Mutating a minibinder against a Microcystis DUF2808 protein

The target is a DUF2808 domain-containing protein from Microcystis.

Target sequence: MKVINLILASSILILTNMLSSPAIAQTKLFKMTCVKSGRVFFEESNVSISRKLFKSIMYMIYDTATITCDLTSSGQRFSQLDLAFGISDGERCRLSQFVSLYLDGKNVGNFELNSGILKTTRLNIAGKRSFFLEFQGANCSASGAVHFVNATLR

Starting binder: SERARKYREAVRRVAEPAAERNAREGRRPEDADPADVVRYRAPDTGEVVRVVLTDEDFAELRALIRRYFQ

Folding the sequences together gives this model.
Amino acid sequence: MKVINLILASSILILTNMLSSPAIAQTKLFKMTCVKSGRVFFEESNVSISRKLFKSIMYMIYDTATITCDLTSSGQRFSQLDLAFGISDGERCRLSQFVSLYLDGKNVGNFELNSGILKTTRLNIAGKRSFFLEFQGANCSASGAVHFVNATLR
Amino acid sequence: SERARKYREAVRRVAEPAAERNAREGRRPEDADPADVVRYRAPDTGEVVRVVLTDEDFAELRALIRRYFQ
């Protein structure tokens, strides 16, 4: 009876562990504690980039704008940040715009953006605390916005 | 950041002569296609100035930006 109960308990624990896949924690970057500067807007909209429809979750516009996020503010640890961002197909600004990415003050990516261009990047953020993004708009009167369509921590 | 500073410097180097040309030629930003108008911060006043660029101005500006960011 005692041995049967141990076997059943072990089987339940094994089944529970086998049915419990390790969850890959996912959350949105902009749900972290973030500080922004310049024209940064968390407004959802549909945008066409490279002739594909995306949902924009944040955009930065006109001139220099920044966002700094604490990657540890949720209490979860993440190893990866997936970003996708670009310029609408309808953008009339005739100049390139730029995004620069930093982890703990070190430059980890630089992207030139033009009308209809989507950029994607995957950053190794294991052990990193601070994510900083700088947008340099072209100061075009016709508007110059970069749209973020994915910003996922894993 | 250094990239943002260099971008602003490139814009200034093209926009300052263009602003003078706009004044000489009577070209006003409000009369131009918004796609041809850029803004720059005048270094002596800190004011944001709107300037109409020509196709040649845009070509020069793109060339400067490419050099700075290559």
């Amino acid at each position: 009876m005692k041995v049967i109960n141990l076997i059943l308990a072990s089987s339940i624990l094994i089944l529970t562990n086998m049915l419990s896949s390790p969850a890959i924690a996912q959350t949105k970057l902009f749900k972290m504690t973030c500080v922004k500067s310049g024209r940064v807007f968390f407004e959802e909209s549909n945008v066409s980039i490279s002739r594909k429809l995306f949902k924009s979750i944040m955009y930065m516009i006109y001139d220099t704008a920044t966002i700094t996020c604490d990657l540890t503010s949720s209490g979860q640890r993440f190893s990866q940040l997936d970003l996708a961002f670009g310029i609408s197909d309808g953008e009339r600004c005739r100049l390139s715009q730029f995004v620069s990415l930093y982890l703990d003050g070190k430059n980890v990516g630089n992207f030139e953006l033009n009308s209809g261009i989507l950029k994607t990047t995957r950053l190794n953020i294991a052990g990193k605390r601070s994510f900083f993004l700088e947008f340099q708009g072209a100061n075009c009167s016709a508007s110059g916005a970069v749209h973020f369509v994915n910003a996922t921590l894993r | 950041s250094e990239r943002a500073r260099k971008y602003r410097e490139a814009v200034r180097r093209v926009a300052e002569p263009a602003a003078e040309r706009n004044a000489r030629e009577g070209r006003r930003p409000e009369d131009a296609d918004p796609a041809d108008v850029v803004r720059y911060r005048a270094p002596d006043t800190g004011e944001v100035v709107r300037v109409v660029l020509t196709d040649e101005d845009f070509a020069e500006l793109r060339a400067l930006i490419r050099r700075y960011f290559q």

All structures and binding changes here come from a computer's assessment of modelled interfaces, and none is measured.

1. Binder Phe58, in helix 2, rests against target Arg94 and Leu95. What does Phe58Arg do? Prediction: The effect is negative. Arginine reaches both residues but places a positive charge beside Arg94, which loses its salt bridge to binder Asp55 while gaining one to binder Asp33. Repulsion is the likely cost.

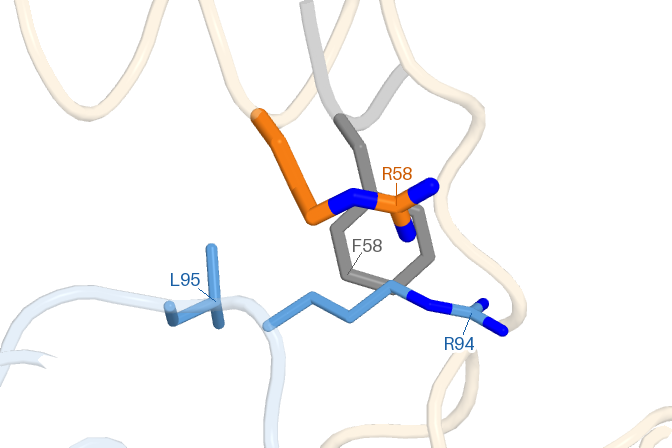
Phe58Arg beside target Arg94 and Leu95, with the old side chain gray, the new one orange and target residues blue. These views use one predicted model apiece and draw its polar contacts as dashes; the text counts only contacts that most of the models share.

2. In a binder loop, Asp33 forms a salt bridge with target Arg92, and Ala35 lies against the same residue. How does Asp33Glu+Ala35Gln fare? Prediction: The pair has a negative effect. Gln35 hydrogen-bonds to Arg92 and touches target Arg94, but Glu33 finds no lasting partner. The lost salt bridge probably outweighs these gains.

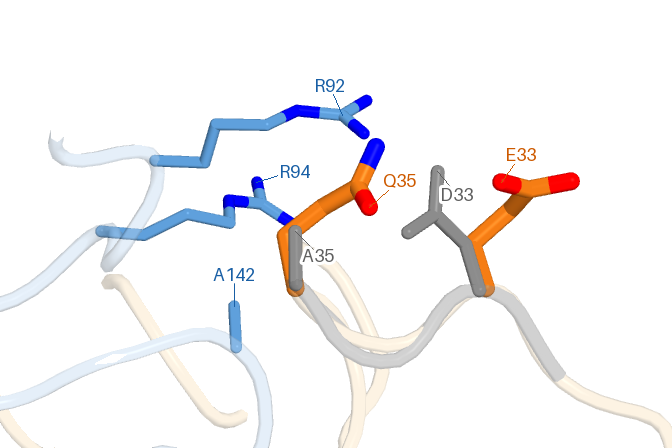
Asp33Glu+Ala35Gln with target Arg92, Arg94 and Ala142.

3. Binder Arg50, in strand 2, grazes target Ser141. What follows from Arg50His? Prediction: The effect is about neutral. Histidine makes equally faint contact, suggesting that neither residue contributes much.

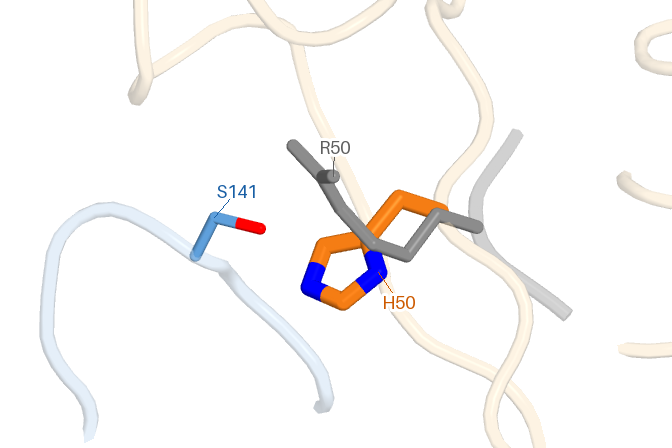
Arg50His near target Ser141.

4. What happens when Asp33Pro replaces the binder's salt-bridge partner for target Arg92? Prediction: The result is negative. Proline has no charge and holds no stable target contact, which points to the missing ion pair, though it may also constrain the loop.

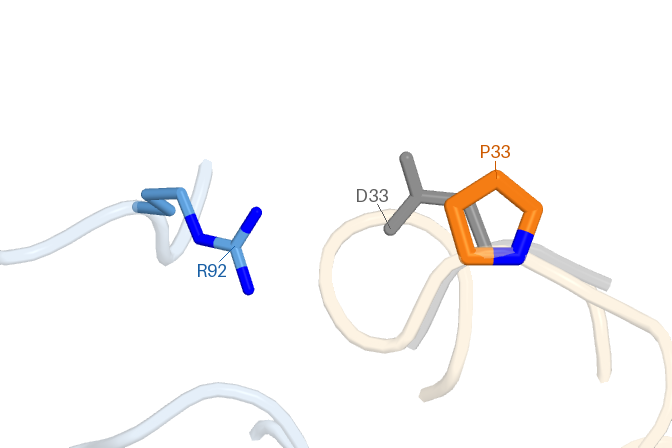
Asp33Pro with target Arg92.

5. Binder Arg8, in helix 1, brushes target Thr64 and Gln136. Does Arg8Asn matter? Prediction: It comes out roughly neutral. Asparagine only skims target Asn139, apparently trading one marginal contact for another.

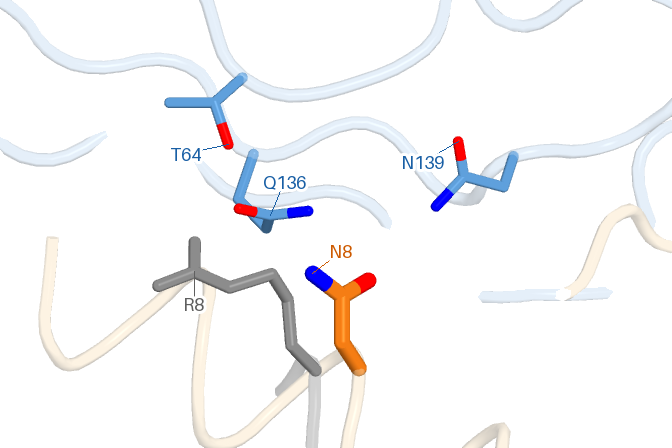
Arg8Asn among target Thr64, Gln136 and Asn139.

6. Binder Val48, in strand 2, has no consistent target contact, while Leu61, in helix 2, leans on target Leu95. What does Val48Leu+Leu61Ala bring? Prediction: The effect is large and positive, making this the best design so far. Leu48 lightly touches target Asn139, Ala61 just reaches Leu95, and binder Tyr7 gains contact with target Gly137. These small shifts do not explain the gain, and neither mutation can be credited alone.

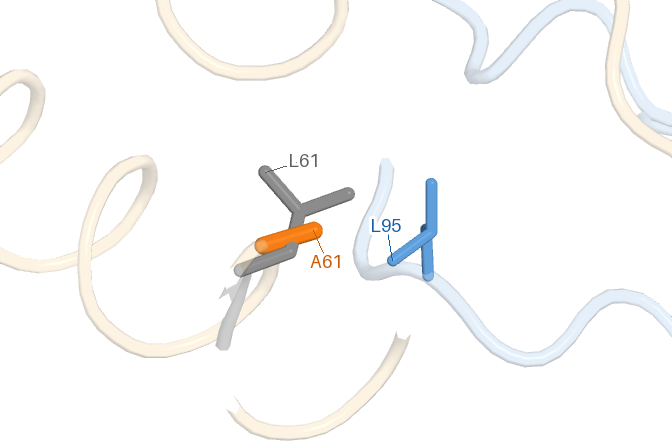
Leu61Ala beside target Leu95.

7. Binder Arg39, in strand 1, lies against target Asn139, pairs with its backbone and hydrogen-bonds to the backbone of Cys140. Binder Asp55, in helix 2, forms a salt bridge with target Arg94. How does Arg39His+Asp55Arg compare with the best design so far? Prediction: Its effect is negative. His39 preserves the backbone pairing and touches target Ser141, but Arg55 faces Arg94 with a like charge. The charge reversal is the more plausible cause.

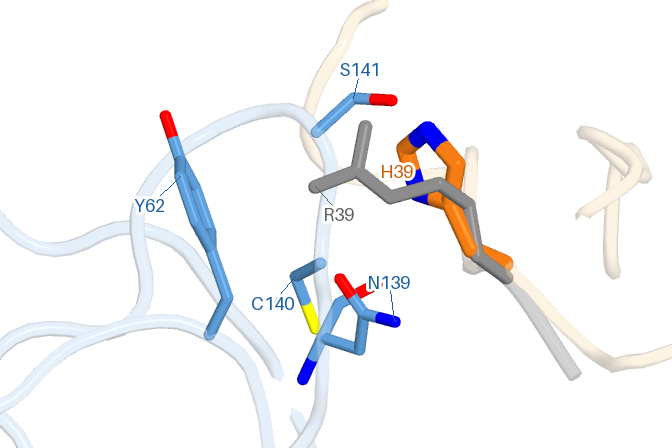
Arg39His with target Tyr62, Asn139, Cys140 and Ser141.

8. What if Asp55Gln alone changes the binder residue paired with target Arg94? Prediction: This too is negative. Glutamine hardly reaches Arg94, even as the backbone of binder Ala35 gains a hydrogen bond to it. Position 55 seems to need an acid, with polarity alone insufficient.

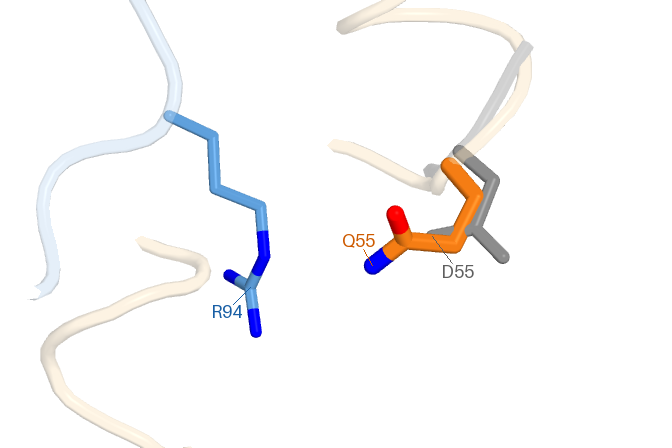
Asp55Gln beside target Arg94.

9. In helix 1, binder Tyr7 hydrogen-bonds to the backbone of target Ser96 and covers Phe98, Gln136, Gly137 and Ala138. Binder Arg8 now hydrogen-bonds to target Thr64. What comes of Tyr7Ser+Arg8Thr? Prediction: A strongly negative effect follows. Thr8 hydrogen-bonds to target Gln136, but Ser7 merely grazes Phe98. Serine is probably too small to cover this surface, though the mutations are not tested separately.

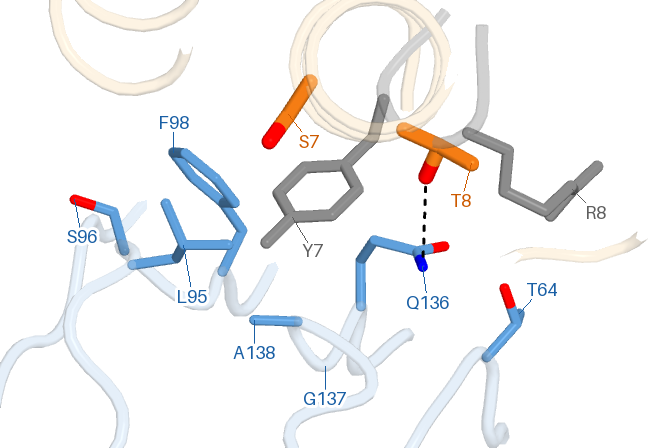
Tyr7Ser+Arg8Thr with target Thr64, Ser96, Phe98, Gln136 and their neighbours.

10. Binder Arg62, in helix 2, hydrogen-bonds to the backbone of target Arg94 while sitting near its positive charge. How does Arg62Gln fare? Prediction: The effect is positive, and the mutation is kept. Glutamine settles against target Leu95 and Ser96, hydrogen-bonding to the serine's backbone and side chain. These bonds and reduced repulsion may help, at least in this sequence.

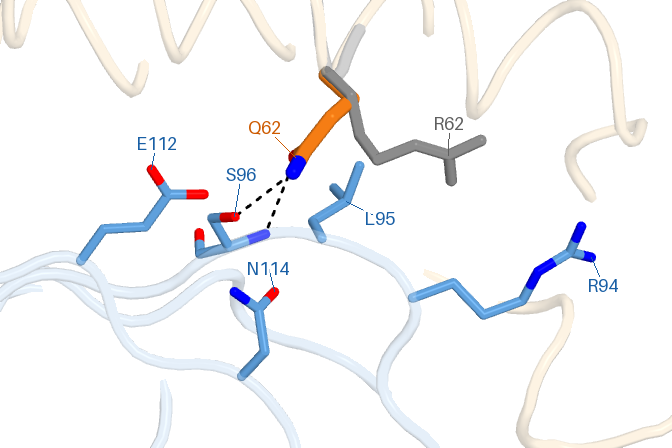
Arg62Gln with target Arg94, Leu95, Ser96, Glu112 and Asn114.

11. Binder Tyr7 still bonds to target Ser96 and covers the Phe98 patch, while binder Arg66, in helix 2, now forms a salt bridge with target Glu112. What does Tyr7Met+Arg66Tyr do? Prediction: Together they have a positive effect, and both carry forward. Met7 gives up the hydrogen bond but lies against target Phe98, Gln136 and Ala138, and Tyr66 touches and hydrogen-bonds to Glu112. Nonpolar bulk may suffice at position 7, but either mutation could supply the gain.

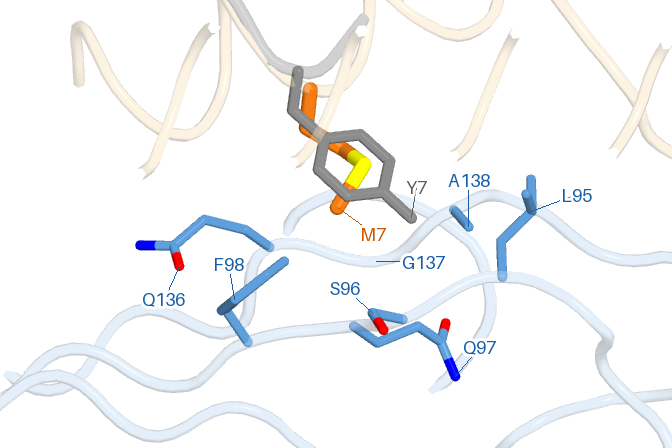
Tyr7Met with target Ser96, Phe98, Gln136, Ala138 and nearby residues.

12. The ring of binder Phe58 sits against target Arg94 and Leu95. What is the effect of Phe58Gly? Prediction: It is strongly negative. The binder can no longer be placed reliably on the target. Glycine removes the ring's packing surface and may also destabilize helix 2.

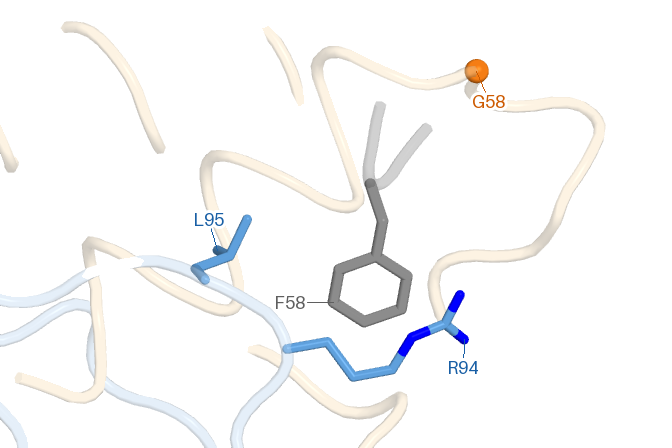
Phe58Gly, overlaid on the earlier design's pose, with target Arg94 and Leu95.

13. Binder Met7 contacts target Phe98, Gln136 and Ala138. Binder Val37, in strand 1, touches target Ser141 and pairs with its backbone. How does Met7Arg+Val37Ala turn out? Prediction: The variant has a negative effect. Arg7 retains Phe98 and hydrogen-bonds to Gln136 but loses Ala138, Ala37 keeps only the backbone bond, and binder Arg3 loses contact with target Ser100, Asn110 and Gln136. Reduced packing at either site could be responsible.

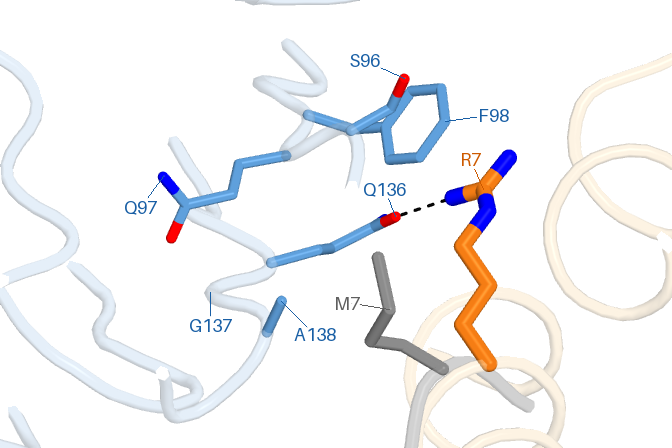
Met7Arg with target Phe98, Gln136, Ala138 and their neighbours.

14. Binder Gln62 hydrogen-bonds to the backbone and side chain of target Ser96. What does Gln62Asp change? Prediction: The effect is negative. Aspartate keeps the backbone bond and touches target Leu95, but the side-chain bond disappears, as does binder Ala61's packing against Leu95. A short acid may fit here less well than a longer polar residue.

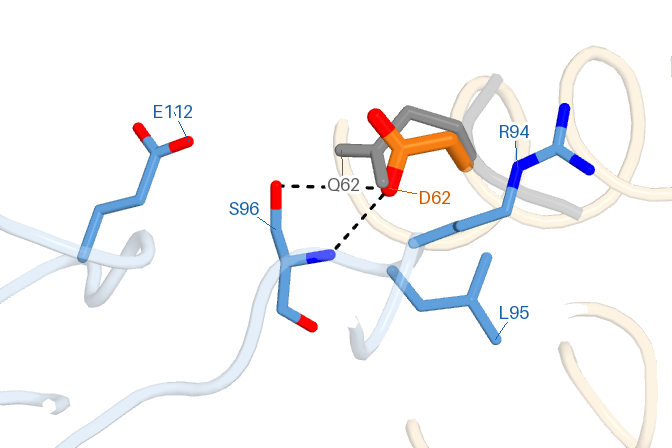
Gln62Asp with target Arg94, Leu95, Ser96 and Glu112.

15. Binder Arg39 now rests on target Tyr62 and Asn139, bonding to the latter through backbone and side chain. What about Arg39Asn? Prediction: The change is essentially neutral. Asparagine loses Tyr62 but keeps the backbone pairing and adds a hydrogen bond to target Ser141. The pairing may matter more than the side chain.

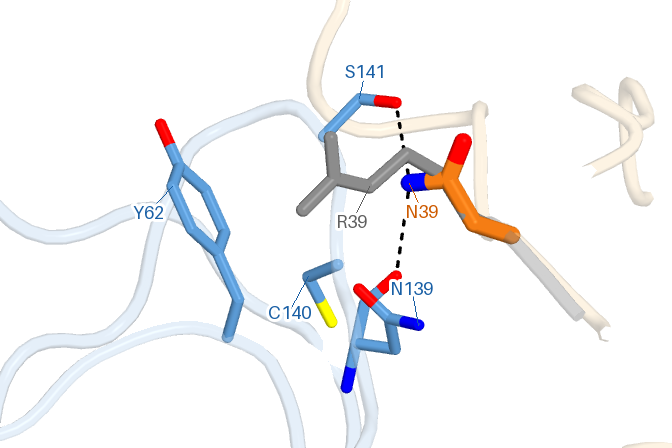
Arg39Asn with target Tyr62, Asn139, Cys140 and Ser141.

16. With binder Gln62 bonded to target Ser96, what happens if Gln62Arg restores the starting residue? Prediction: The effect is about neutral, so glutamine stays. Arginine again bonds to the backbone of target Arg94 near its like charge, and binder Tyr66 loses its hold on target Glu112. The contacts do not explain the tie, and glutamine's earlier advantage may depend on the surrounding sequence.

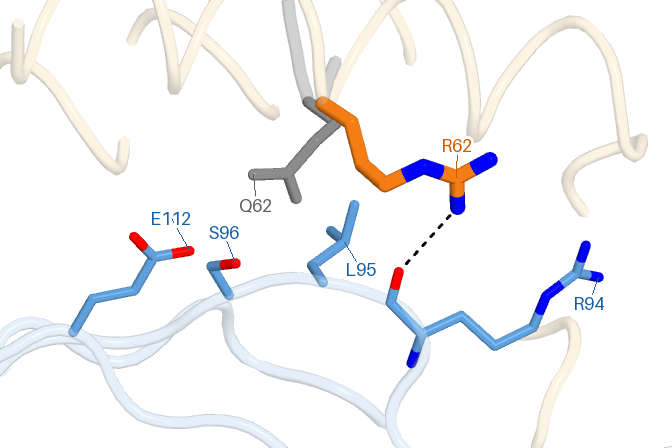
Gln62Arg with target Arg94, Leu95, Ser96 and Glu112.

17. Binder Asp33 still pairs with target Arg92. What does Asp33Glu do by itself? Prediction: The effect is large and negative. Glutamate keeps the charge but makes no lasting target contact, and binder Ser1 and Arg3 also lose some contacts. The salt bridge apparently depends on aspartate's shorter length.

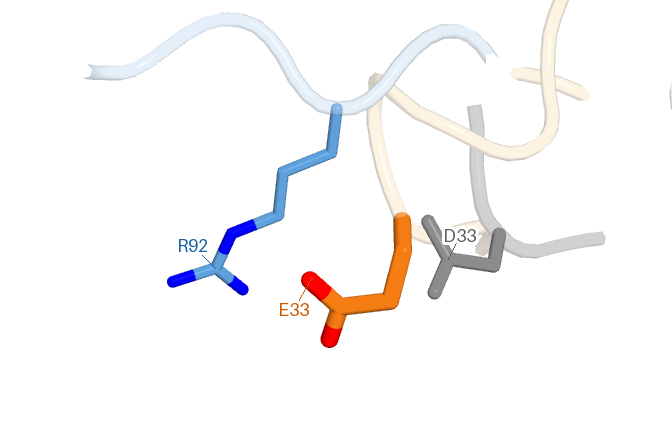
Asp33Glu beside target Arg92.

The best design overall is variant 11, carrying Tyr7Met+Val48Leu+Leu61Ala+Arg62Gln+Arg66Tyr. It has a confidently modelled interface and is predicted to bind far better than the starting binder.

Final sequence: SERARKMREAVRRVAEPAAERNAREGRRPEDADPADVVRYRAPDTGELVRVVLTDEDFAEAQALIYRYFQ

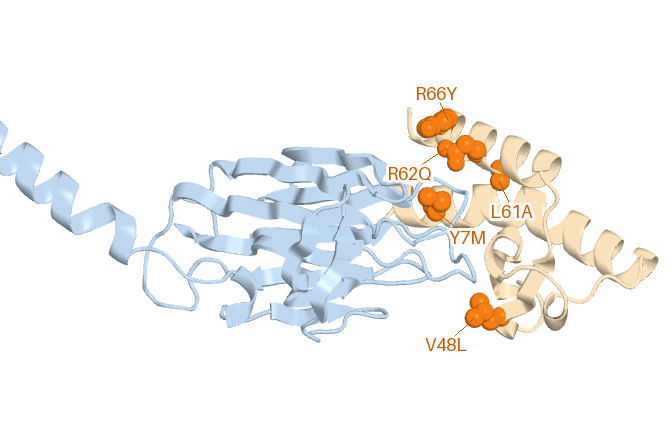
The final complex, with the target pale blue, the binder pale orange and side chains that differ from the start as orange spheres.

Against this target, the predictions favor aspartates at binder positions 33 and 55, facing target Arg92 and Arg94, and a phenylalanine ring at 58 against target Arg94 and Leu95. They also favor a large, mostly nonpolar residue such as methionine or tyrosine at binder position 7, over target Phe98, and they retain backbone pairing from binder positions 37 and 39 to target Ser141 and Asn139. In the binder, Leu48 with Ala61 and Met7 with Tyr66 are favored as pairs, while position 62 suits glutamine, with arginine comparable in the final sequence.

The predictions argue against lengthening or removing the binder's acid at 33, neutralizing 55, putting positive charge at 55 or 58, stripping the ring from 58 or placing aspartate at 62, and probably against serine or arginine at 7.